How does an antibody grip a surface where exposed tyrosines sit among acidic and basic side chains, next to glycine-rich stretches that offer little but backbone? That is the problem posed by this site on a DHHA1 domain-containing protein from a Bacteroidales bacterium. The structures and effects described here come from a prediction model, and real binding may differ.

Target: MGMALNERMTVLSELRTAYISLTKKDLTDFNHVKGDTEGFVNLPLSIKGINFSVLFIEKDNFVKLSFRSRGRFPVNEFASKYFAGGGHRNASGGESYDTLENTIKYFLKVLEENADRLKNVF

Starting antibody Fv: VH: QVQLVQSGAEVKKPGSSVKVSCRASGGTLRAYFISWVRQAPGQGLEWMGGIFLPQGTTHYAQKFQGRVTITADASTSTAYMELSSLRSEDTAVYYCARRRDYGDDDDDGGGGGFAYWGQGTLVTVSS VL: AIRMTQSPSSVSASVGDRVTITCRASQSIDNNLAWYQQKPGKAPKLLIYSASNLQSGVPSRFSGSGSGTDFTLTISSLQPEDFATYYCQQSYKFPYTFGPGTKVDIK

Here is the predicted structure of the unmutated complex.
Amino acid sequence: MGMALNERMTVLSELRTAYISLTKKDLTDFNHVKGDTEGFVNLPLSIKGINFSVLFIEKDNFVKLSFRSRGRFPVNEFASKYFAGGGHRNASGGESYDTLENTIKYFLKVLEENADRLKNVF
Amino acid sequence: QVQLVQSGAEVKKPGSSVKVSCRASGGTLRAYFISWVRQAPGQGLEWMGGIFLPQGTTHYAQKFQGRVTITADASTSTAYMELSSLRSEDTAVYYCARRRDYGDDDDDGGGGGFAYWGQGTLVTVSS
Amino acid sequence: AIRMTQSPSSVSASVGDRVTITCRASQSIDNNLAWYQQKPGKAPKLLIYSASNLQSGVPSRFSGSGSGTDFTLTISSLQPEDFATYYCQQSYKFPYTFGPGTKVDIK
Repeated sequence: MGMALNERMTVLSELRTAYISLTKKDLTDFNHVKGDTEGFVNLPLSIKGINFSVLFIEKDNFVKLSFRSRGRFPVNEFASKYFAGGGHRNASGGESYDTLENTIKYFLKVLEENADRLKNVF
Repeated sequence: QVQLVQSGAEVKKPGSSVKVSCRASGGTLRAYFISWVRQAPGQGLEWMGGIFLPQGTTHYAQKFQGRVTITADASTSTAYMELSSLRSEDTAVYYCARRRDYGDDDDDGGGGGFAYWGQGTLVTVSS
Repeated sequence: AIRMTQSPSSVSASVGDRVTITCRASQSIDNNLAWYQQKPGKAPKLLIYSASNLQSGVPSRFSGSGSGTDFTLTISSLQPEDFATYYCQQSYKFPYTFGPGTKVDIK
């Protein structure tokens, strides 16, 4: 399980960000019980220098996102602005009504637009 | 408080088109999934489609594919639904709706409901 | 498309009665089920989301239960303002679909 998650993780060290993306097939392979995947979003924060973590979960008609941060980067504002989401400053959720591939492309684009905040807030 | 304010009632002839607007009060439609739902007189509710902003990705119920176009203008905080080739059975109240705000709840798996509704727009199609 | 059915189509009840409405999906929708109340001339009002979660501002006499294909809305003690039509709606797959409605009338 831990090794399979590392294969799904992408680390963007210059932006102090990492993400995990899970397809519908991955969900079947990793977990037949809802809830086992909800904690995955915390794992990238254990990496030195990573302060922002995102989990993408592919659903039938949309992608579910979970956001976690360490320090002062306000993930609730990020989720609200870009992903129809909300929550708390360090723990938020969101949605994207597009493919997993396009959702990740969009995420990377808006992440670069926030690069100064991601590098400097911590 | 989020409010969705729709354009006024319309009377249309068969074969024409109608474009209904939905404006979010006090803000933009940024980062929202806006849906359109209709209700014919004395009938139930029917989801027509929606648009995800800011990407502009649209989804349509197959029944309306080819006749409905959903658009948005972020600068005016307004979504639009256009229905073409109108027929008498298109007589209905047309609602825009937005899903509930994200709260402290865990992942609802897209099971969120529509917490915000416009007041509805009656479109009457008659000769 | 996922077909939603409701039972009963209507119910006649008195203030204080316990009212139960059921909704059935043609395939599993997990907990992706919402309940709405609608009064004549008004937009629907969200009561329950994710099958069992009470929407903010909705009285606690409303509750939802179920998962998979079978769902229930319960009004524990009917009030005068609860006479309305109730709809279930699935958000598991596009197209989103609604049940046909259940009318709750005063006896």

Heavy- and light-chain residues carry the prefixes H: and L:, and unprefixed residues belong to the target. Numbering runs sequentially along each chain. Each variant is built on the working design, the best one so far, which begins as the starting antibody.

## Variant 1: Across three loops

H:Ala31Tyr/H:Phe52Asn/L:Tyr96Arg changes a CDR-H1 alanine resting against Tyr82, a CDR-H2 ring lying on Ser96 and Tyr97, and a CDR-L3 tyrosine that grazes Tyr97. Computed against the working design, it is strongly negative for binding. The model cannot place the antibody reliably. Losing aromatic cover around Tyr97 may be responsible, though the mutations cannot be separated.

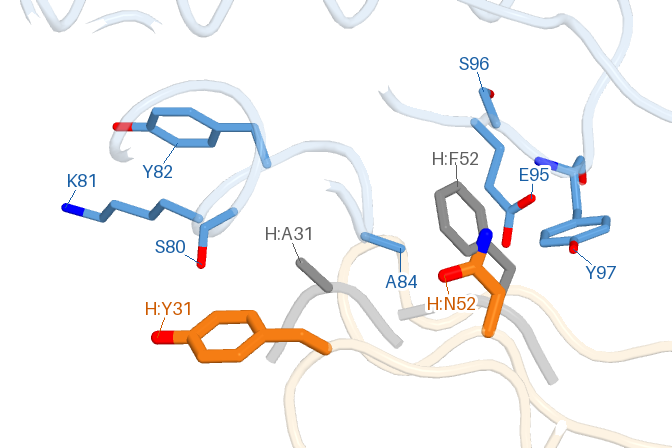
H:Ala31Tyr and H:Phe52Asn near Tyr82, Ser96 and Tyr97, with old side chains gray, new ones orange and target residues blue. Here and below, any dashes link polar atoms that lie close in one sampled model; the text goes by what most predictions agree on, which may be fewer bonds.

## Variant 2: CDR-H2 and a CDR-H3 tyrosine

In H:Pro54Val/H:Thr57Trp/H:Tyr102Glu, the original proline meets Tyr106, the threonine hydrogen-bonds to Asp98, and the tyrosine covers Gly85, Gly86, Gly93, Gly94 and Glu95. The variant produces much looser predicted binding, with no dependable structure. A flat ring suits exposed glycine backbone, whereas glutamate would cover less and could repel Glu95.

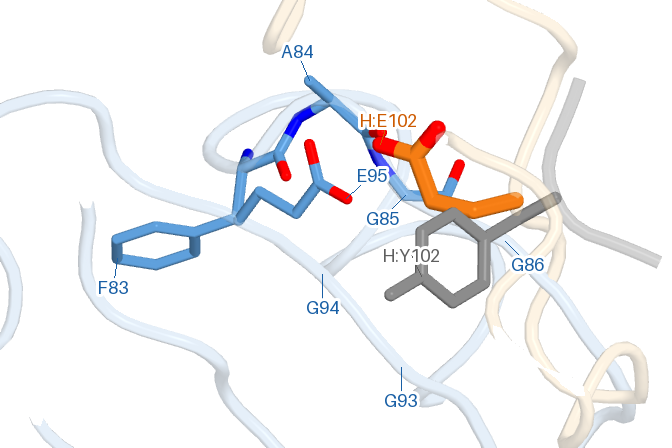
H:Tyr102Glu overlaid on the earlier pose, beside Gly85, Gly86, Gly93, Gly94 and Glu95.

## Variant 3: Arginine out, arginine in

H:Arg99Tyr/H:Gly109Tyr/L:Tyr92Arg replaces an arginine salt-bridged to Glu95, a CDR-H3 glycine with no lasting contact, and a CDR-L3 tyrosine brushing Asp60 and Asn61. The modelled interaction becomes far weaker, and the binding geometry is uncertain. Tyrosine cannot supply the charge that paired with Glu95, which is one plausible cause.

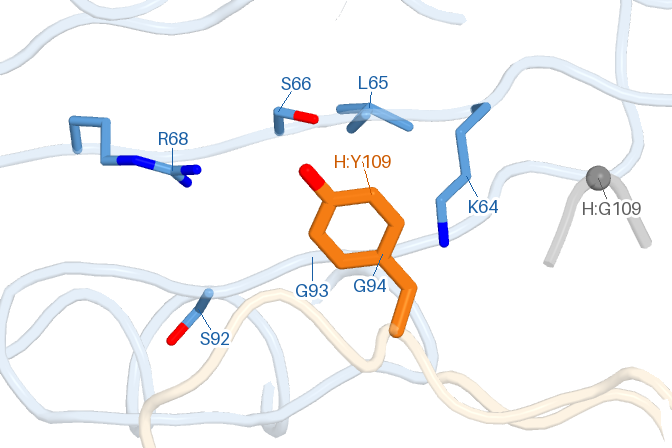
H:Gly109Tyr overlaid on the earlier pose, near Lys64, Arg68 and Gly93.

## Variant 4: Around Tyr97 and Asp98

H:Phe52Leu/H:Thr57Val/L:Tyr96His alters rings next to Tyr97 and the threonine bonded to Asp98. The computed effect on binding is sharply negative, and no trustworthy pose emerges. Valine has threonine's shape without its hydroxyl, and leucine lacks phenylalanine's flat face, so even these conservative swaps may remove useful chemistry.

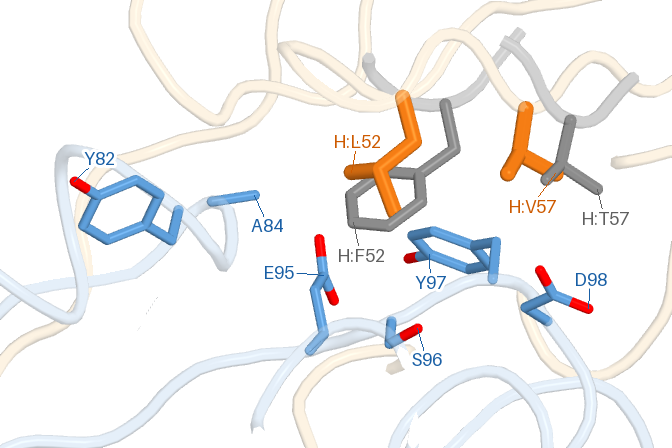
H:Phe52Leu and H:Thr57Val beside Ser96, Tyr97 and Asp98.

## Variant 5: The acidic stretch of CDR-H3

H:Gly103Tyr/H:Asp107Gly/H:Asp108Ser involves only glancing contacts: H:Gly103 with Gly87, H:Asp107 with Glu38 and Lys64, and H:Asp108 with Lys64. Compared with the working design, it gives looser predicted binding. The pose is unreliable, and such faint contacts explain little, though loop shape or attraction to Lys64 could matter.

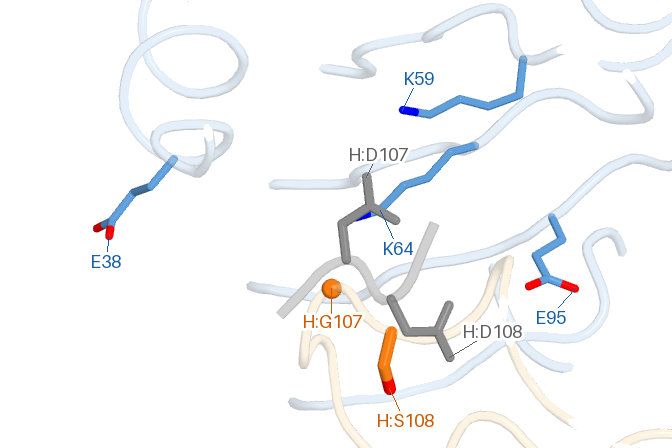
H:Asp107Gly and H:Asp108Ser near Glu38 and Lys64.

## Variant 6: Positions 99, 109 and 96

H:Arg99Tyr/H:Gly109Leu/L:Tyr96Lys changes the partner of Glu95, the contact-free glycine and the tyrosine at the edge of Tyr97. The expected interaction is much weaker, again without a settled pose. Both variants lacking H:Arg99 fare badly, which suggests the salt bridge matters, but both also put a side chain on H:Gly109.

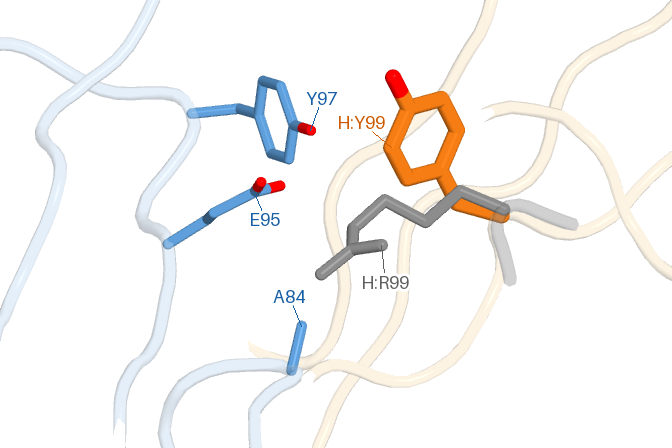
H:Arg99Tyr overlaid on the earlier pose, with Ala84, Glu95 and Tyr97.

## Variant 7: Beside the Tyr106 helix

H:Gln55Met/H:Gly113Tyr swaps a CDR-H2 glutamine lying against Tyr106 and a CDR-H3 glycine that stays clear of the target. The computed result is strongly positive for binding, and this becomes the working design.

H:Met55 reaches Asp98, Asn102 and Thr103 as well as Tyr106, so a flexible, nonpolar chain probably fills this spot better than an amide. Elsewhere, H:Tyr32 meets Ala84, H:Thr57 nestles against Asp98, and the H:Gly111 backbone bonds to Tyr97. H:Tyr113 makes no lasting contact but could help by shaping the loop.

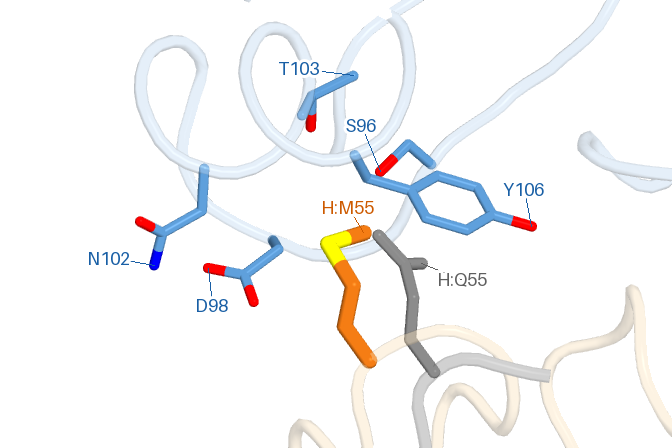
H:Gln55Met among Asp98, Asn102, Thr103 and Tyr106.

## Variant 8: One ring removed, another added

H:Phe33Leu/H:Asp104Tyr changes a CDR-H1 ring against Tyr97 and a CDR-H3 aspartate that now only skims His88. It produces roughly equivalent predicted binding, so the working design stands.

H:Leu33 still touches Tyr97, while H:Tyr104 hydrogen-bonds to Arg68 and spreads over Gly87, Ala91, Ser92 and Gly93. H:Ala31 gains contact with Phe83 and Ala84, and H:Met55 loses Thr103. A gain at 104 might be offset by the smaller side chain at 33.

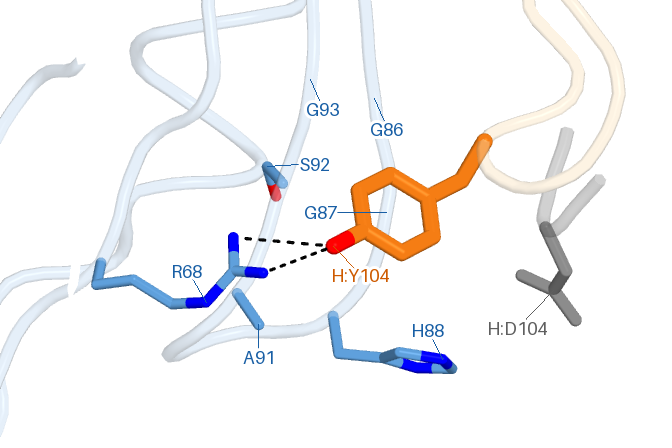
H:Asp104Tyr near Arg68, Gly87, His88 and Ala91.

## Variant 9: Backbone hydrogen bonds

H:Ala31Val/H:His59Val/L:Tyr92Asn alters three hydrogen-bonding residues. H:Ala31 touches Tyr82 and pairs backbone to backbone with Ala84, H:His59 bonds to the Tyr97 backbone, and the L:Tyr92 backbone bonds to Asn61. Relative to the working design, the modelled interaction is far weaker.

All these bonds disappear, as does one from L:Phe94 to Asn61. H:Val31 touches only Ala84, H:Val59 loses the target, and L:Asn92 just grazes it. New contacts from H:Thr57 to the Tyr97 backbone and from L:Lys93 to Asp60 apparently cannot compensate.

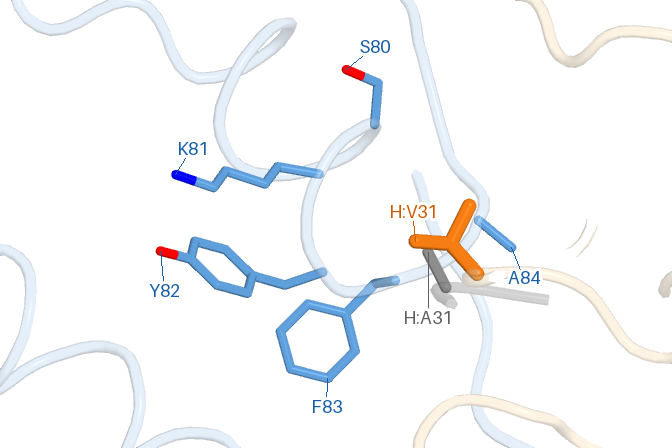
H:Ala31Val beside Lys81, Tyr82 and Ala84.

## Variant 10: The tip of CDR-H2

H:Pro54Ala/H:Met55Phe replaces the neighbors that contact Tyr106, including the methionine that extends to Asp98, Asn102 and Thr103. Computed binding suffers heavily, and the antibody has no clear placement. Proline may brace the turn, and a rigid ring may not fit where methionine can bend.

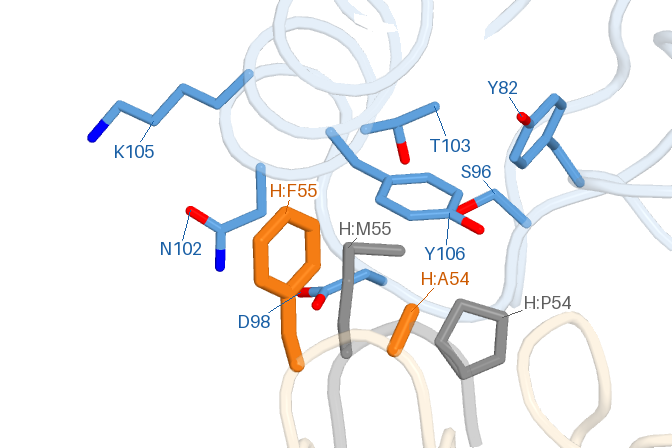
H:Pro54Ala and H:Met55Phe near Asp98, Asn102 and Tyr106.

## Variant 11: Position 104 with light-chain changes

H:Asp104Tyr/L:Asn31Lys/L:Tyr92Ser changes the aspartate skimming His88, a CDR-L1 asparagine with no stable contact, and the tyrosine whose backbone bonds to Asn61. It yields tighter predicted binding and becomes the working design.

H:Tyr104 lies against His88 and Ala91, L:Lys31 stays off the target, and L:Ser92 only brushes Asp60 and Asn61. H:Tyr102 gains Glu95 but loses Gly86, H:Met55 loses Thr103, and L:Phe94 loses Tyr97. The new ring's coverage is a likely benefit, this time with H:Phe33 intact, though the light-chain mutations may contribute.

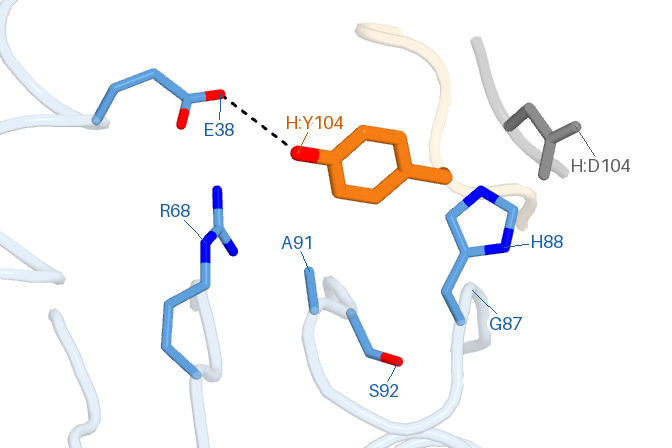
H:Asp104Tyr beside Arg68, His88 and Ala91.

## Variant 12: Resizing two aromatics

H:Phe52Leu/H:Tyr104Trp shrinks the side chain on Ser96 and Tyr97 and enlarges the one on His88 and Ala91. The expected interaction becomes much weaker, with no credible pose. Tryptophan may be too bulky, but every variant that replaces H:Phe52 has fared badly, so that loss could be enough.

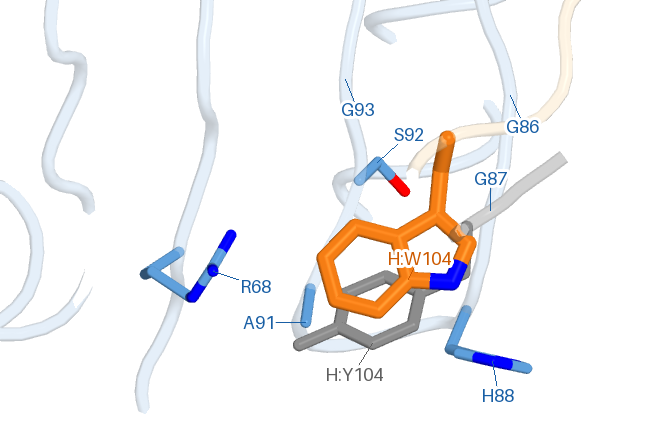
H:Tyr104Trp near Arg68, His88 and Ala91.

## Variant 13: Moving a ring along CDR-H3

H:Tyr104Ser/H:Gly111Trp exchanges the tyrosine against His88 and Ala91 and the glycine whose backbone bonds to Tyr97. Against the working design, the computed effect is strongly negative for binding.

H:Trp111 keeps that bond, leans on Glu95 and Tyr97, and hydrogen-bonds to Glu95. However, H:Ser104 loses the target, H:Ala31 leaves Tyr82, and H:Tyr102 gives up a bond to Lys64 while regaining Gly86. The new ring may shift the interface, and serine seems too small at 104.

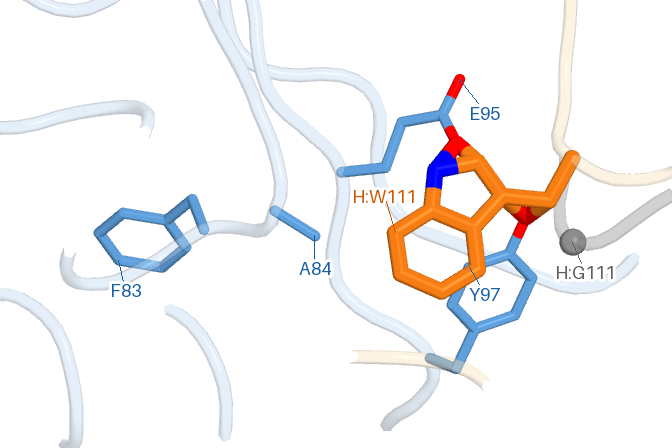
H:Gly111Trp beside Glu95 and Tyr97.

## Variant 14: A charge near Lys81

H:Arg30Ser/L:Ser91Gly replaces a CDR-H1 arginine close to Lys81 and a CDR-L3 serine with no persistent contact. It produces tighter predicted binding, and both mutations join the working design.

Neither new residue holds the target. The H:Gly110 backbone now bonds to Glu95 and L:Phe94 returns to Tyr97, while H:Gly111 loses its bond. Relief of repulsion between positive charges is a likely reason, although the added glycine could also let the loops settle.

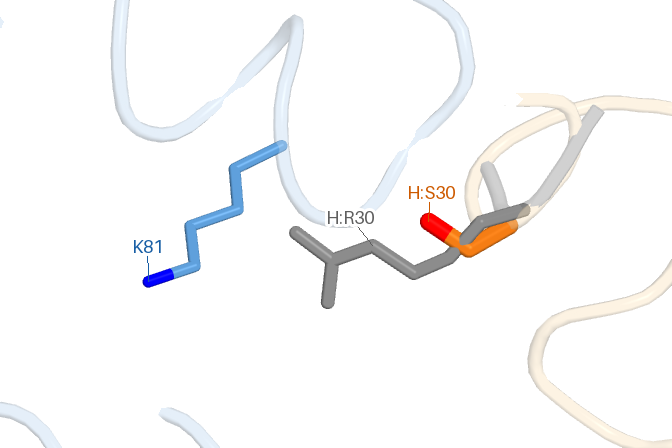
H:Arg30Ser next to Lys81.

## Variant 15: Two branched side chains

H:Phe33Ile/H:Gly110Leu changes the ring against Tyr97 and the glycine bonded to Glu95. Relative to the working design, the modelled interaction is far weaker.

H:Ile33 still touches Tyr97. H:Leu110 presses against Glu95, its backbone bond switches to Tyr97, and H:Tyr104 gains Gly87, but H:Ala31 loses its backbone pairing with Ala84. Since leucine at 33 was tolerated in variant 8, crowding at 110 or isoleucine's branching near the backbone may be the cause.

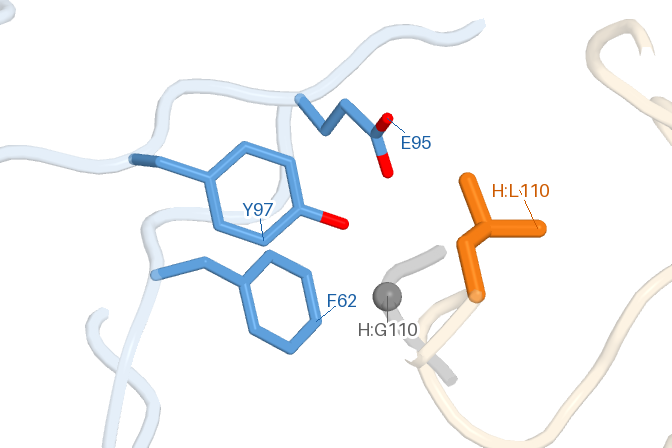
H:Gly110Leu near Phe62, Glu95 and Tyr97.

## What the target wants

The best design is variant 14, which carries H:Arg30Ser/H:Gln55Met/H:Asp104Tyr/H:Gly113Tyr/L:Asn31Lys/L:Ser91Gly/L:Tyr92Ser. It has a confidently modelled interface and far stronger predicted binding than the starting antibody.

Final sequence: VH: QVQLVQSGAEVKKPGSSVKVSCRASGGTLSAYFISWVRQAPGQGLEWMGGIFLPMGTTHYAQKFQGRVTITADASTSTAYMELSSLRSEDTAVYYCARRRDYGYDDDDGGGGYFAYWGQGTLVTVSS VL: AIRMTQSPSSVSASVGDRVTITCRASQSIDKNLAWYQQKPGKAPKLLIYSASNLQSGVPSRFSGSGSGTDFTLTISSLQPEDFATYYCQQGSKFPYTFGPGTKVDIK

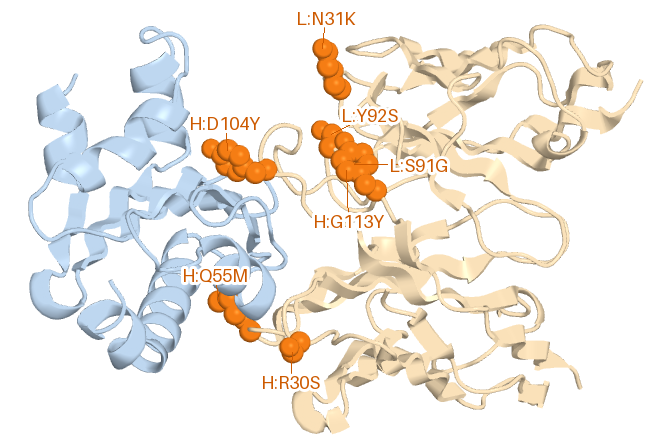
The final complex, with the target pale blue, the antibody pale orange and side chains that differ from the start as orange spheres.

Because mutations always came in groups, the role of any one position is an inference. The predictions favor nonpolar cover around Tyr97 from H:Phe33, H:Phe52 and L:Phe94, with H:Pro54 and a flexible H:Met55 against Tyr106. They favor tyrosines along the glycine-rich region: H:Tyr102 lies across the backbone and bonds to Lys64, while H:Tyr104 bonds to Arg68 in the final model.

The preferred polar anchors are a positive H:Arg99 for Glu95, the H:Thr57 hydroxyl for Asp98, and H:His59 for the Tyr97 backbone. Small residues appear to suit H:Ala31, H:Gly110 and L:Ser92, whose backbones bond to Ala84, Glu95 and Asn61, respectively.

The predictions argue against positive charge near Lys81, losing the ring at H:Phe52, and adding bulk at H:Ala31 or from H:Gly109 to H:Gly111. Extra contacts in that glycine run bring no predicted benefit when established ones slip elsewhere.